The target is a hemerythrin-like domain-containing protein from Pseudomonadota. Its binding site is mostly helical, mixing acidic side chains with aromatic and aliphatic ones, and the binder is a nanobody.

Target sequence: MLIVDKFIAAVTPMESEKDRADARAKAFAAAEPGDWLSLVLNHHLELEDALAAIEELSTPGERRDAFKEFSIFLVGHAIAEEGVIYPALAAHSEAGHANMAYSEQAAVKIEMAVLEQLDPLSEEFEDKLEAVKGALLHHMYEEESDWFLALKKNATPADQELMTNRYAEEFDRYTGDMELTDDEDEDEEDGR

Starting nanobody: EVQLVESGGGLVQPGGSLTLSCAASGSILNIYPMAWYRQAPGKKRELVAGISILGRTLYMDSVKGRFTISRDNAKNSVYLQMNSLRAEDTAVYYCAALDGRPGDPTVTAAYWGQGTLVTVSS

In silico complex, binder last:
Amino acid sequence: MLIVDKFIAAVTPMESEKDRADARAKAFAAAEPGDWLSLVLNHHLELEDALAAIEELSTPGERRDAFKEFSIFLVGHAIAEEGVIYPALAAHSEAGHANMAYSEQAAVKIEMAVLEQLDPLSEEFEDKLEAVKGALLHHMYEEESDWFLALKKNATPADQELMTNRYAEEFDRYTGDMELTDDEDEDEEDGR
Amino acid sequence: EVQLVESGGGLVQPGGSLTLSCAASGSILNIYPMAWYRQAPGKKRELVAGISILGRTLYMDSVKGRFTISRDNAKNSVYLQMNSLRAEDTAVYYCAALDGRPGDPTVTAAYWGQGTLVTVSS
């Protein structure tokens, strides 16, 4: 068992669905229209919905496509948080929370790489996807219930405006590049 | 700073078709779920159709099969194709960027357009 697998299992969430919903509602109430916090929260919702979409599909092709979409979105979101939000969390709140955020997100990204290699209809895929879902939900709960609320309160308006612009830019850069890369990597059927 | 501009409204006969467009002034479609709302005179604004960041769609029951929401990230635009129009579809149609899932009654918009009028009349 990989150290990453032990980390994922050890952080299986203790909070309830209600606790997560209440934290999400409180975080949205603290956000301002179009700010970094509202952007992050919209992306958290999209991640949950993209995960649920994988679980609802029954053909291997559809599952691979949905998983690829989820993966690109997750990594883009992670890149934007790691480059913009987590440094601000360290600067304006507690470095320990930033260290936890980086570590937890890295573990999830490693598990995503493992999932990519599995048969999407296999029991192994299902079991690992469920573990990743639990880890991701818990990670988002820590951010929404505590870390990002403290950041919203403590960061200056100027820093928050910069965080908003940089988060959006970094996310768009990654997801736009991956879309362009995917288009360029597609084979023409002609001339094999 | 972000502006949403609707166009494509007008007068159309029952059974006719229109395509509404919503152009965003910034590259926001990778960031926000988008939706079309409508407001008929004397009525509250209601959701018509929504599209998530990854393209999943949702429709109110009365427009399912007749209306299609879509988006083109390269053009920073969201569309509403409206077919088989009925008199009860007469309303001002608004484009919105949402702070939350389309269809959640607690969701508010981060940005609204100014609206485009659709009139379905003989």

All structures and binding changes here are computed, not measured in the lab. Residues are numbered sequentially along each chain rather than by an antibody scheme. Every substitution is in the binder, and each variant is made from, and compared with, the best design so far.

The first variant, Tyr32Gln in CDR1 with Arg101Asn in CDR3, roughly matches the start in predicted affinity. Gln32 still rests on target Leu39 but loses tyrosine's hydrogen bond to the Gly34 backbone. Asn101 gives up salt bridges to target Glu48 and Asp49, while removing a positive charge near Arg24. That relief and new contacts elsewhere may offset the losses. Neither substitution is kept.

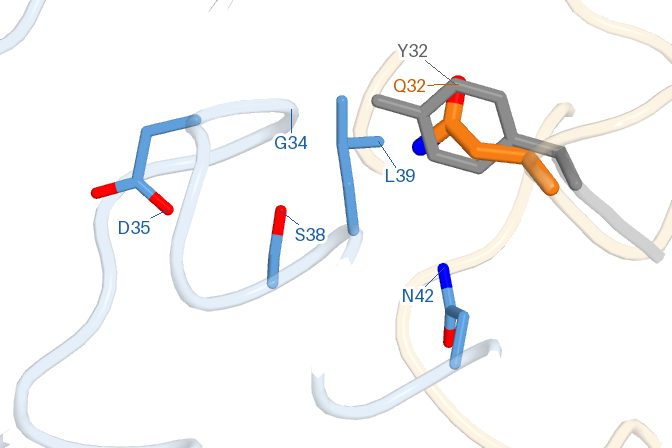
Tyr32Gln near target Gly34 and Leu39, with the old side chain gray, the new one orange and target residues blue. Only one of the repeated predictions is pictured each time, with dashes for its possible hydrogen bonds; a bond that most other predictions lack is treated as absent in the text.

Ser27Ile in CDR1 with Leu54Val in CDR2 has an unfavorable predicted effect on binding. Ser27 only grazes target Asp172, and isoleucine finds no lasting partner. The shorter Val54 keeps leucine's contacts with target Glu46 and Phe73 but no longer reaches Glu69. The binder also shifts, and its Arg56 loses a salt bridge to target Glu46. Either substitution could be responsible, and both are dropped.

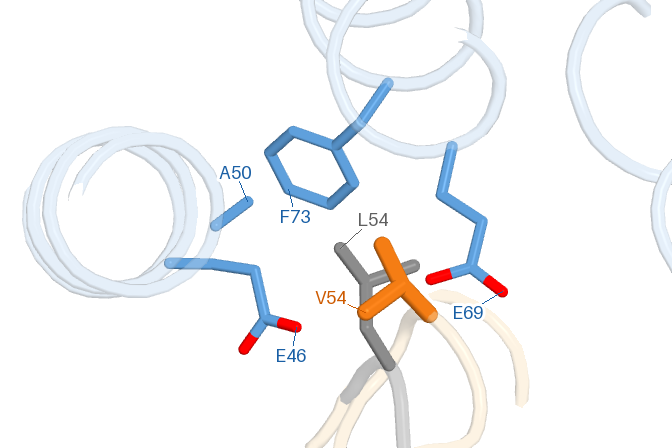
Leu54Val beside target Glu46, Glu69 and Phe73.

Calculations indicate that Leu54Phe with Arg101Trp strongly disfavors complex formation. Large aromatics replace a leucine nestled against target Glu46, Glu69 and Phe73 and an arginine paired with Glu48 and Asp49. The variant cannot be placed reliably on the target, so crowding and lost charge pairing are only possible explanations. The starting design stays.

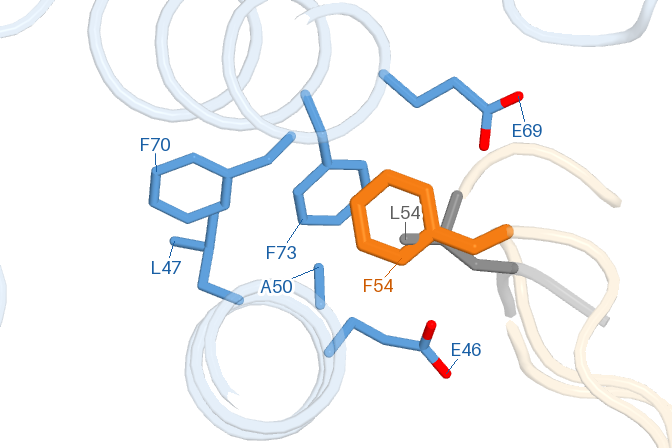
Leu54Phe among target Glu46, Glu69, Phe70 and Phe73.

In this binder, the CDR1 pair Asn30Arg and Ile31His boosts predicted binding. Asn30 offers a hydrogen bond to target Asp172, whereas the longer Arg30 lies along Phe171 and Asp172, hydrogen-bonds to Thr175 and forms a salt bridge with Glu179. His31 retains isoleucine's packing against target Leu39 and Ala168, extends it to Phe171 and Asp172, and hydrogen-bonds to His43 and Asp172.

A positive charge and a ring plausibly suit this acidic, partly aromatic patch, though their contributions cannot be separated. The binder shifts too, letting its Ser27 hydrogen-bond to target Asp172. Both substitutions carry forward.

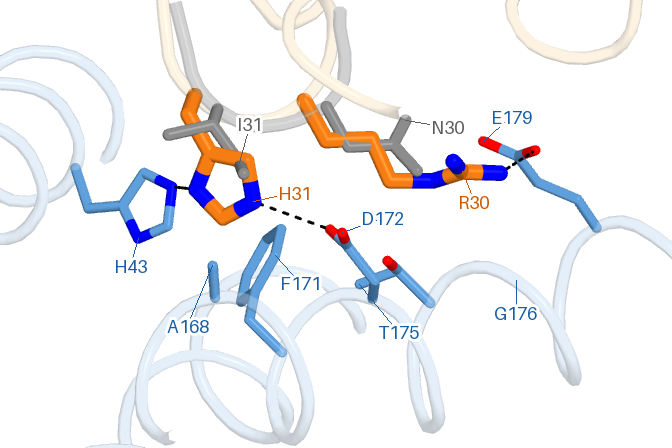
Asn30Arg and Ile31His with target His43, Phe171, Asp172 and Glu179.

With Pro33His in CDR1 and Arg56Leu in CDR2, modelled affinity is lower than for the best design so far. Binder Pro33 brushes target Asn42, while histidine leans on Glu46. Arg56, which now forms a salt bridge with target Glu56, becomes a leucine that hardly reaches Asp49 and Ala53. The lost charge pair may be the cost, and neither substitution stays.

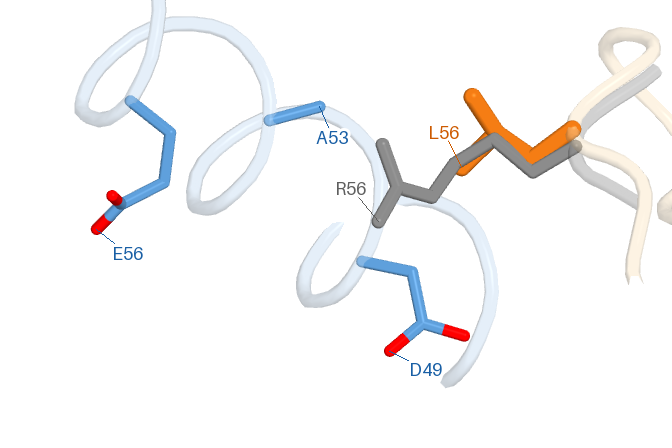
Arg56Leu near target Asp49, Ala53 and Glu56.

With Ser27Gly present, the binder's grip is expected to hold about steady. Glycine has no hydroxyl, so the hydrogen bond to target Asp172 disappears, while binder His31 gains packing against target His43. The bond seems dispensable, but with no clear gain, serine remains.

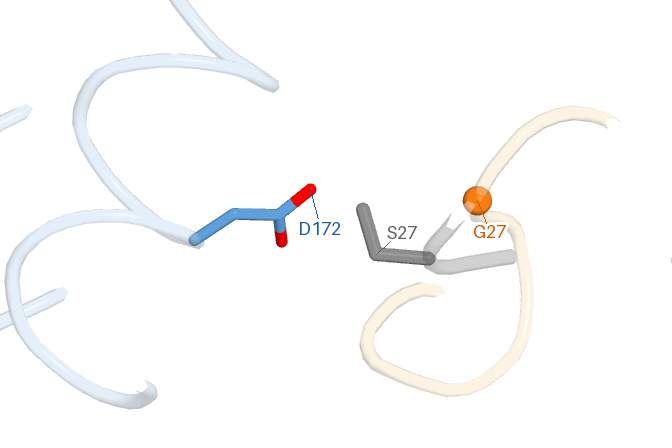
Ser27Gly next to target Asp172.

Ser27Arg leaves predicted affinity about level with the best design so far. A salt bridge to target Asp172 replaces the hydrogen bond. Charge pairs can cost as much in lost hydration and flexibility as they return, which may apply here. The substitution is not kept.

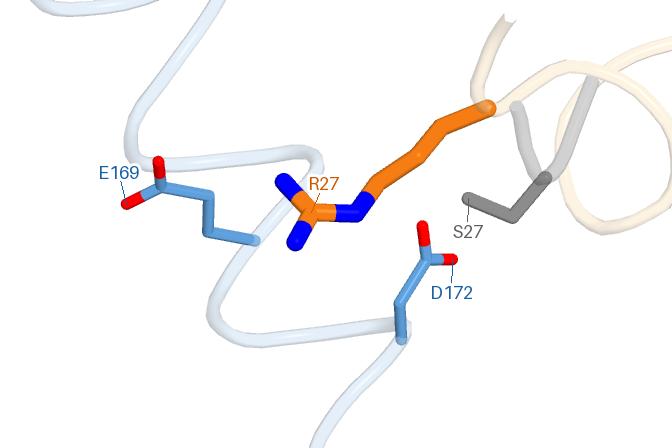
Ser27Arg with target Glu169 and Asp172.

Ser27Ile with Leu54Val, now made alongside Arg30 and His31, has a strongly unfavorable computed effect. Ile27 loses the hydrogen bond to target Asp172. Val54 keeps its backbone bond to target Glu46 but packs only against Phe73. Binder Arg30 and His31 also lose their backbone bonds to target His43 and Asn42. Since position 27 tolerates glycine and arginine, valine is the likelier cause, although isoleucine may contribute. The pair is discarded.

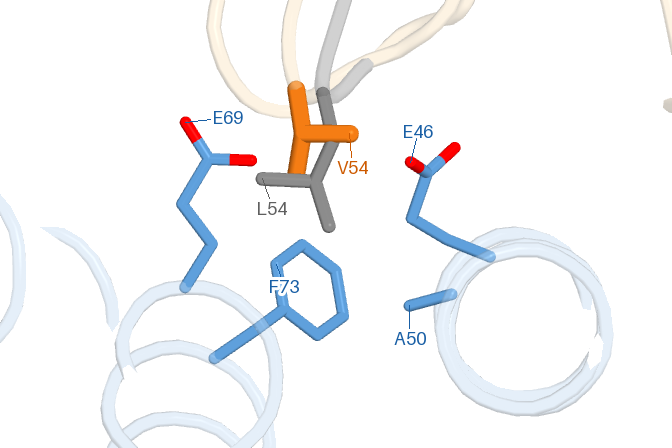
Leu54Val with target Glu46, Ala50, Glu69 and Phe73.

The calculations indicate that Arg56Tyr disfavors complex formation. The ring lies against target Asp49, Ala50 and Ala53, but the salt bridge to Glu56 is gone. Together with the earlier leucine variant, this suggests that a positive charge suits this acidic stretch better than neutral bulk. Arg56 is retained.

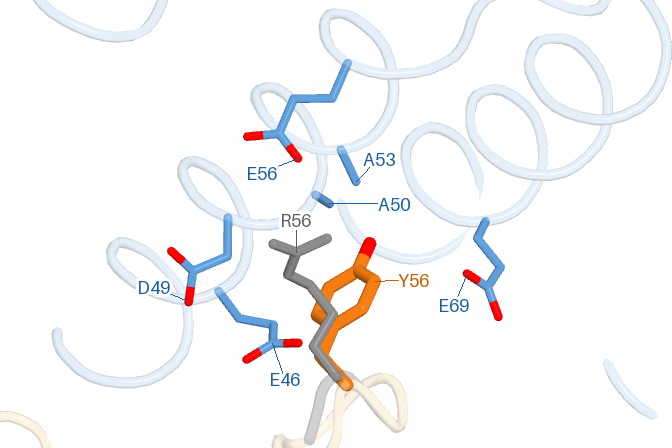
Arg56Tyr alongside target Asp49, Ala50, Ala53 and Glu56.

In this binder, Leu54Tyr with Arg101Trp reduces predicted binding. Tyr54 trades leucine's packing against target Glu46, Glu69 and Phe73 for Ala53. Arg101, at this stage hydrogen-bonded to target Ser38 and the Phe28 backbone, becomes a tryptophan that merely skims Leu45. Both positions lose contacts, so both may contribute, and the pair is set aside.

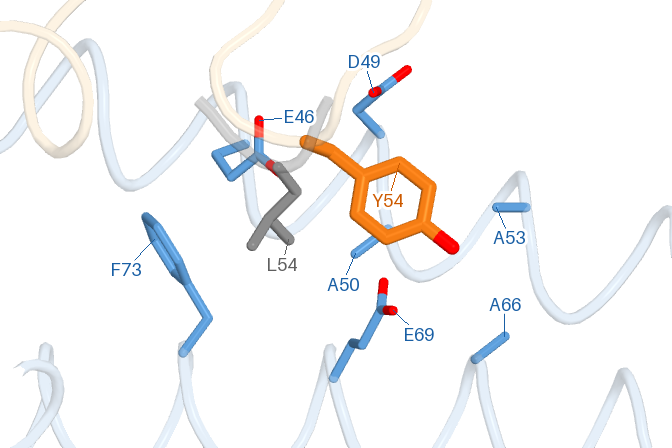
Leu54Tyr among target Glu46, Ala53, Glu69 and Phe73.

For His31Phe, computed affinity is higher than for the best design so far. Histidine's side-chain hydrogen bonds go, but phenylalanine keeps the packing against target Leu39, Ala168, Phe171 and Asp172 and extends it to His43 and Tyr167. Binder Arg30 also gains a salt bridge to target Asp172. This largely hydrophobic pocket appears to reward a nonpolar ring more than polar bonding. Phe31 carries forward.

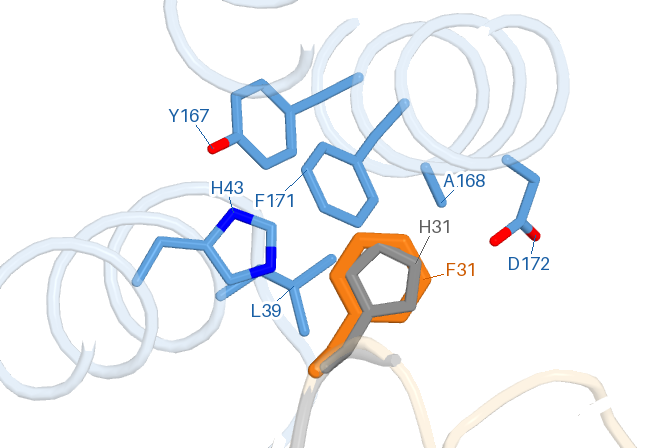
His31Phe with target Leu39, His43, Tyr167 and Phe171.

With Leu54Tyr alone, the binder's hold is predicted to loosen sharply. Tyrosine keeps the backbone bond to target Glu46, hydrogen-bonds to Asp49 and touches Ala50, but it leaves Glu69 and Phe73. The new polar contacts apparently cannot replace leucine's fit against those residues, so Leu54 stays.

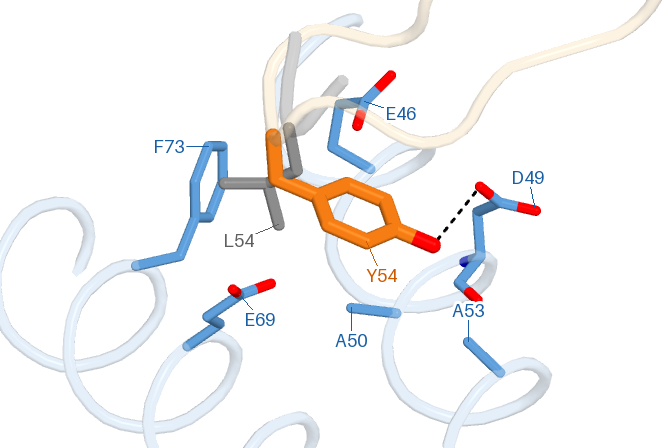
Leu54Tyr beside target Glu46, Asp49, Ala50 and Phe73.

Asp99Leu in CDR3 increases predicted affinity over the best design so far. Aspartate sits against target Phe28, while leucine contacts both that ring and the target's Pro33, nonpolar partners that probably suit it better than they suit a carboxylate. The backbones of binder Leu98 and Gly100 also regain hydrogen bonds to target Asn42, although binder Arg101 lets go of Phe28. Leu99 is kept.

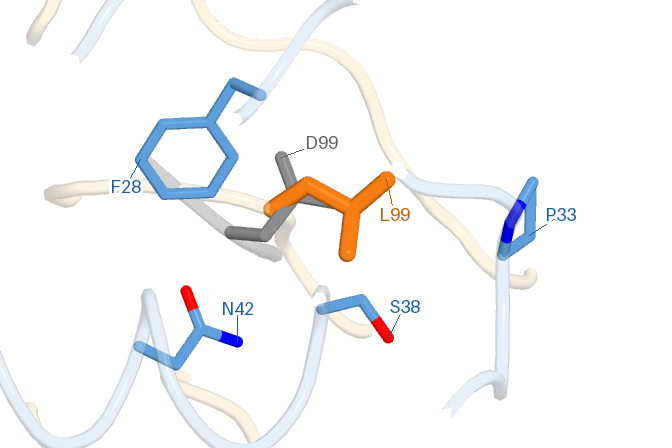
Asp99Leu near target Phe28, Pro33 and Asn42.

The predicted effect of Pro33Thr in CDR1 is essentially nil. The binder's proline now rests on target Asn42, whereas threonine makes no stable contact, and binder Leu99 loses touch with the target's own Pro33. The contacts do not explain why these losses cost so little. Proline remains.

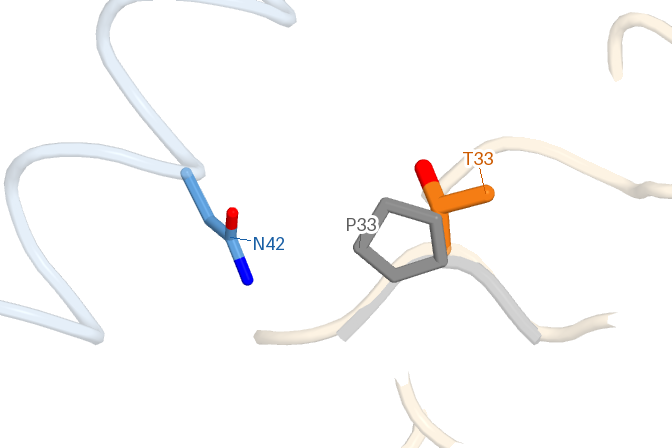
Pro33Thr next to target Asn42.

Calculations indicate that Ser27Asp is about neutral toward complex formation. Serine is only in glancing contact with target Asp172, and aspartate puts a like charge beside it. Any repulsion seems small, as might be expected at the edge of an interface. Serine stays.

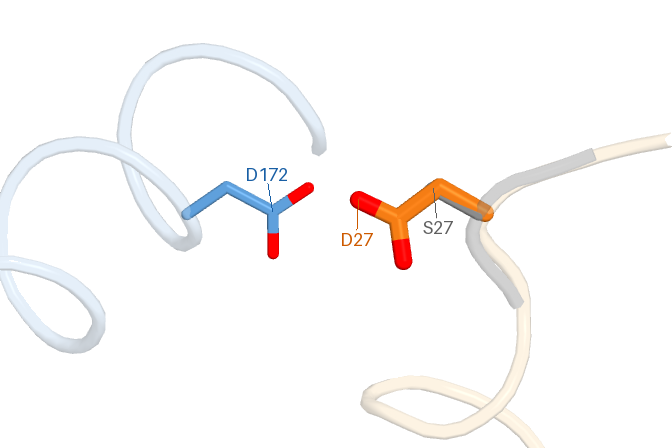
Ser27Asp beside target Asp172.

The best design overall carries Asn30Arg, Ile31Phe (by way of histidine) and Asp99Leu. It is predicted to bind far better than the start, with a confidently modelled interface.

Final nanobody: EVQLVESGGGLVQPGGSLTLSCAASGSILRFYPMAWYRQAPGKKRELVAGISILGRTLYMDSVKGRFTISRDNAKNSVYLQMNSLRAEDTAVYYCAALLGRPGDPTVTAAYWGQGTLVTVSS

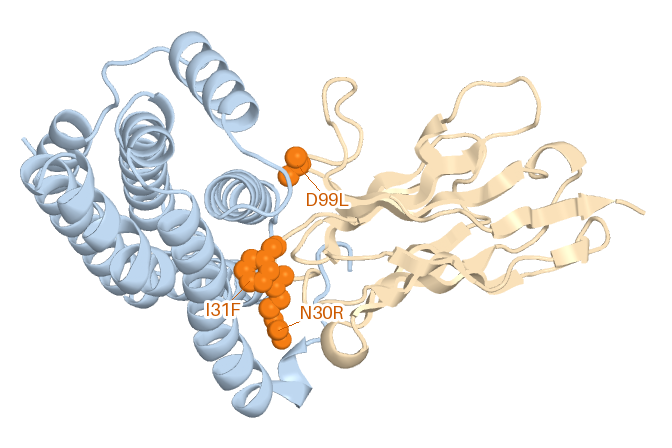
The final complex, with the target pale blue, the binder pale orange and the substituted Arg30, Phe31 and Leu99 side chains as orange spheres.

Against this target, the predictions favor well-fitted hydrophobic side chains flanked by positive charge. In CDR1, that means a nonpolar aromatic at position 31 for the pocket around target Leu39, Tyr167 and Phe171, accompanied by arginine at 30 to reach Asp172 and Glu179. In CDR2, they favor leucine at 54 against target Glu69 and Phe73, with binder residues 52 to 54 hydrogen-bonded to target Glu46. In CDR3, leucine at 99 covers target Phe28 and Pro33 while the neighboring backbone bonds to Asn42.

The main thing to avoid is resizing Leu54, since every variant with valine or an aromatic there is predicted to bind worse. Arginine also looks worth keeping at 56, although its salt bridge is not among the final contacts. Tryptophan at 101 and isoleucine at 27 are suspect, but appear only alongside changes at 54. Otherwise, position 27 accepts glycine or either charge with little predicted effect.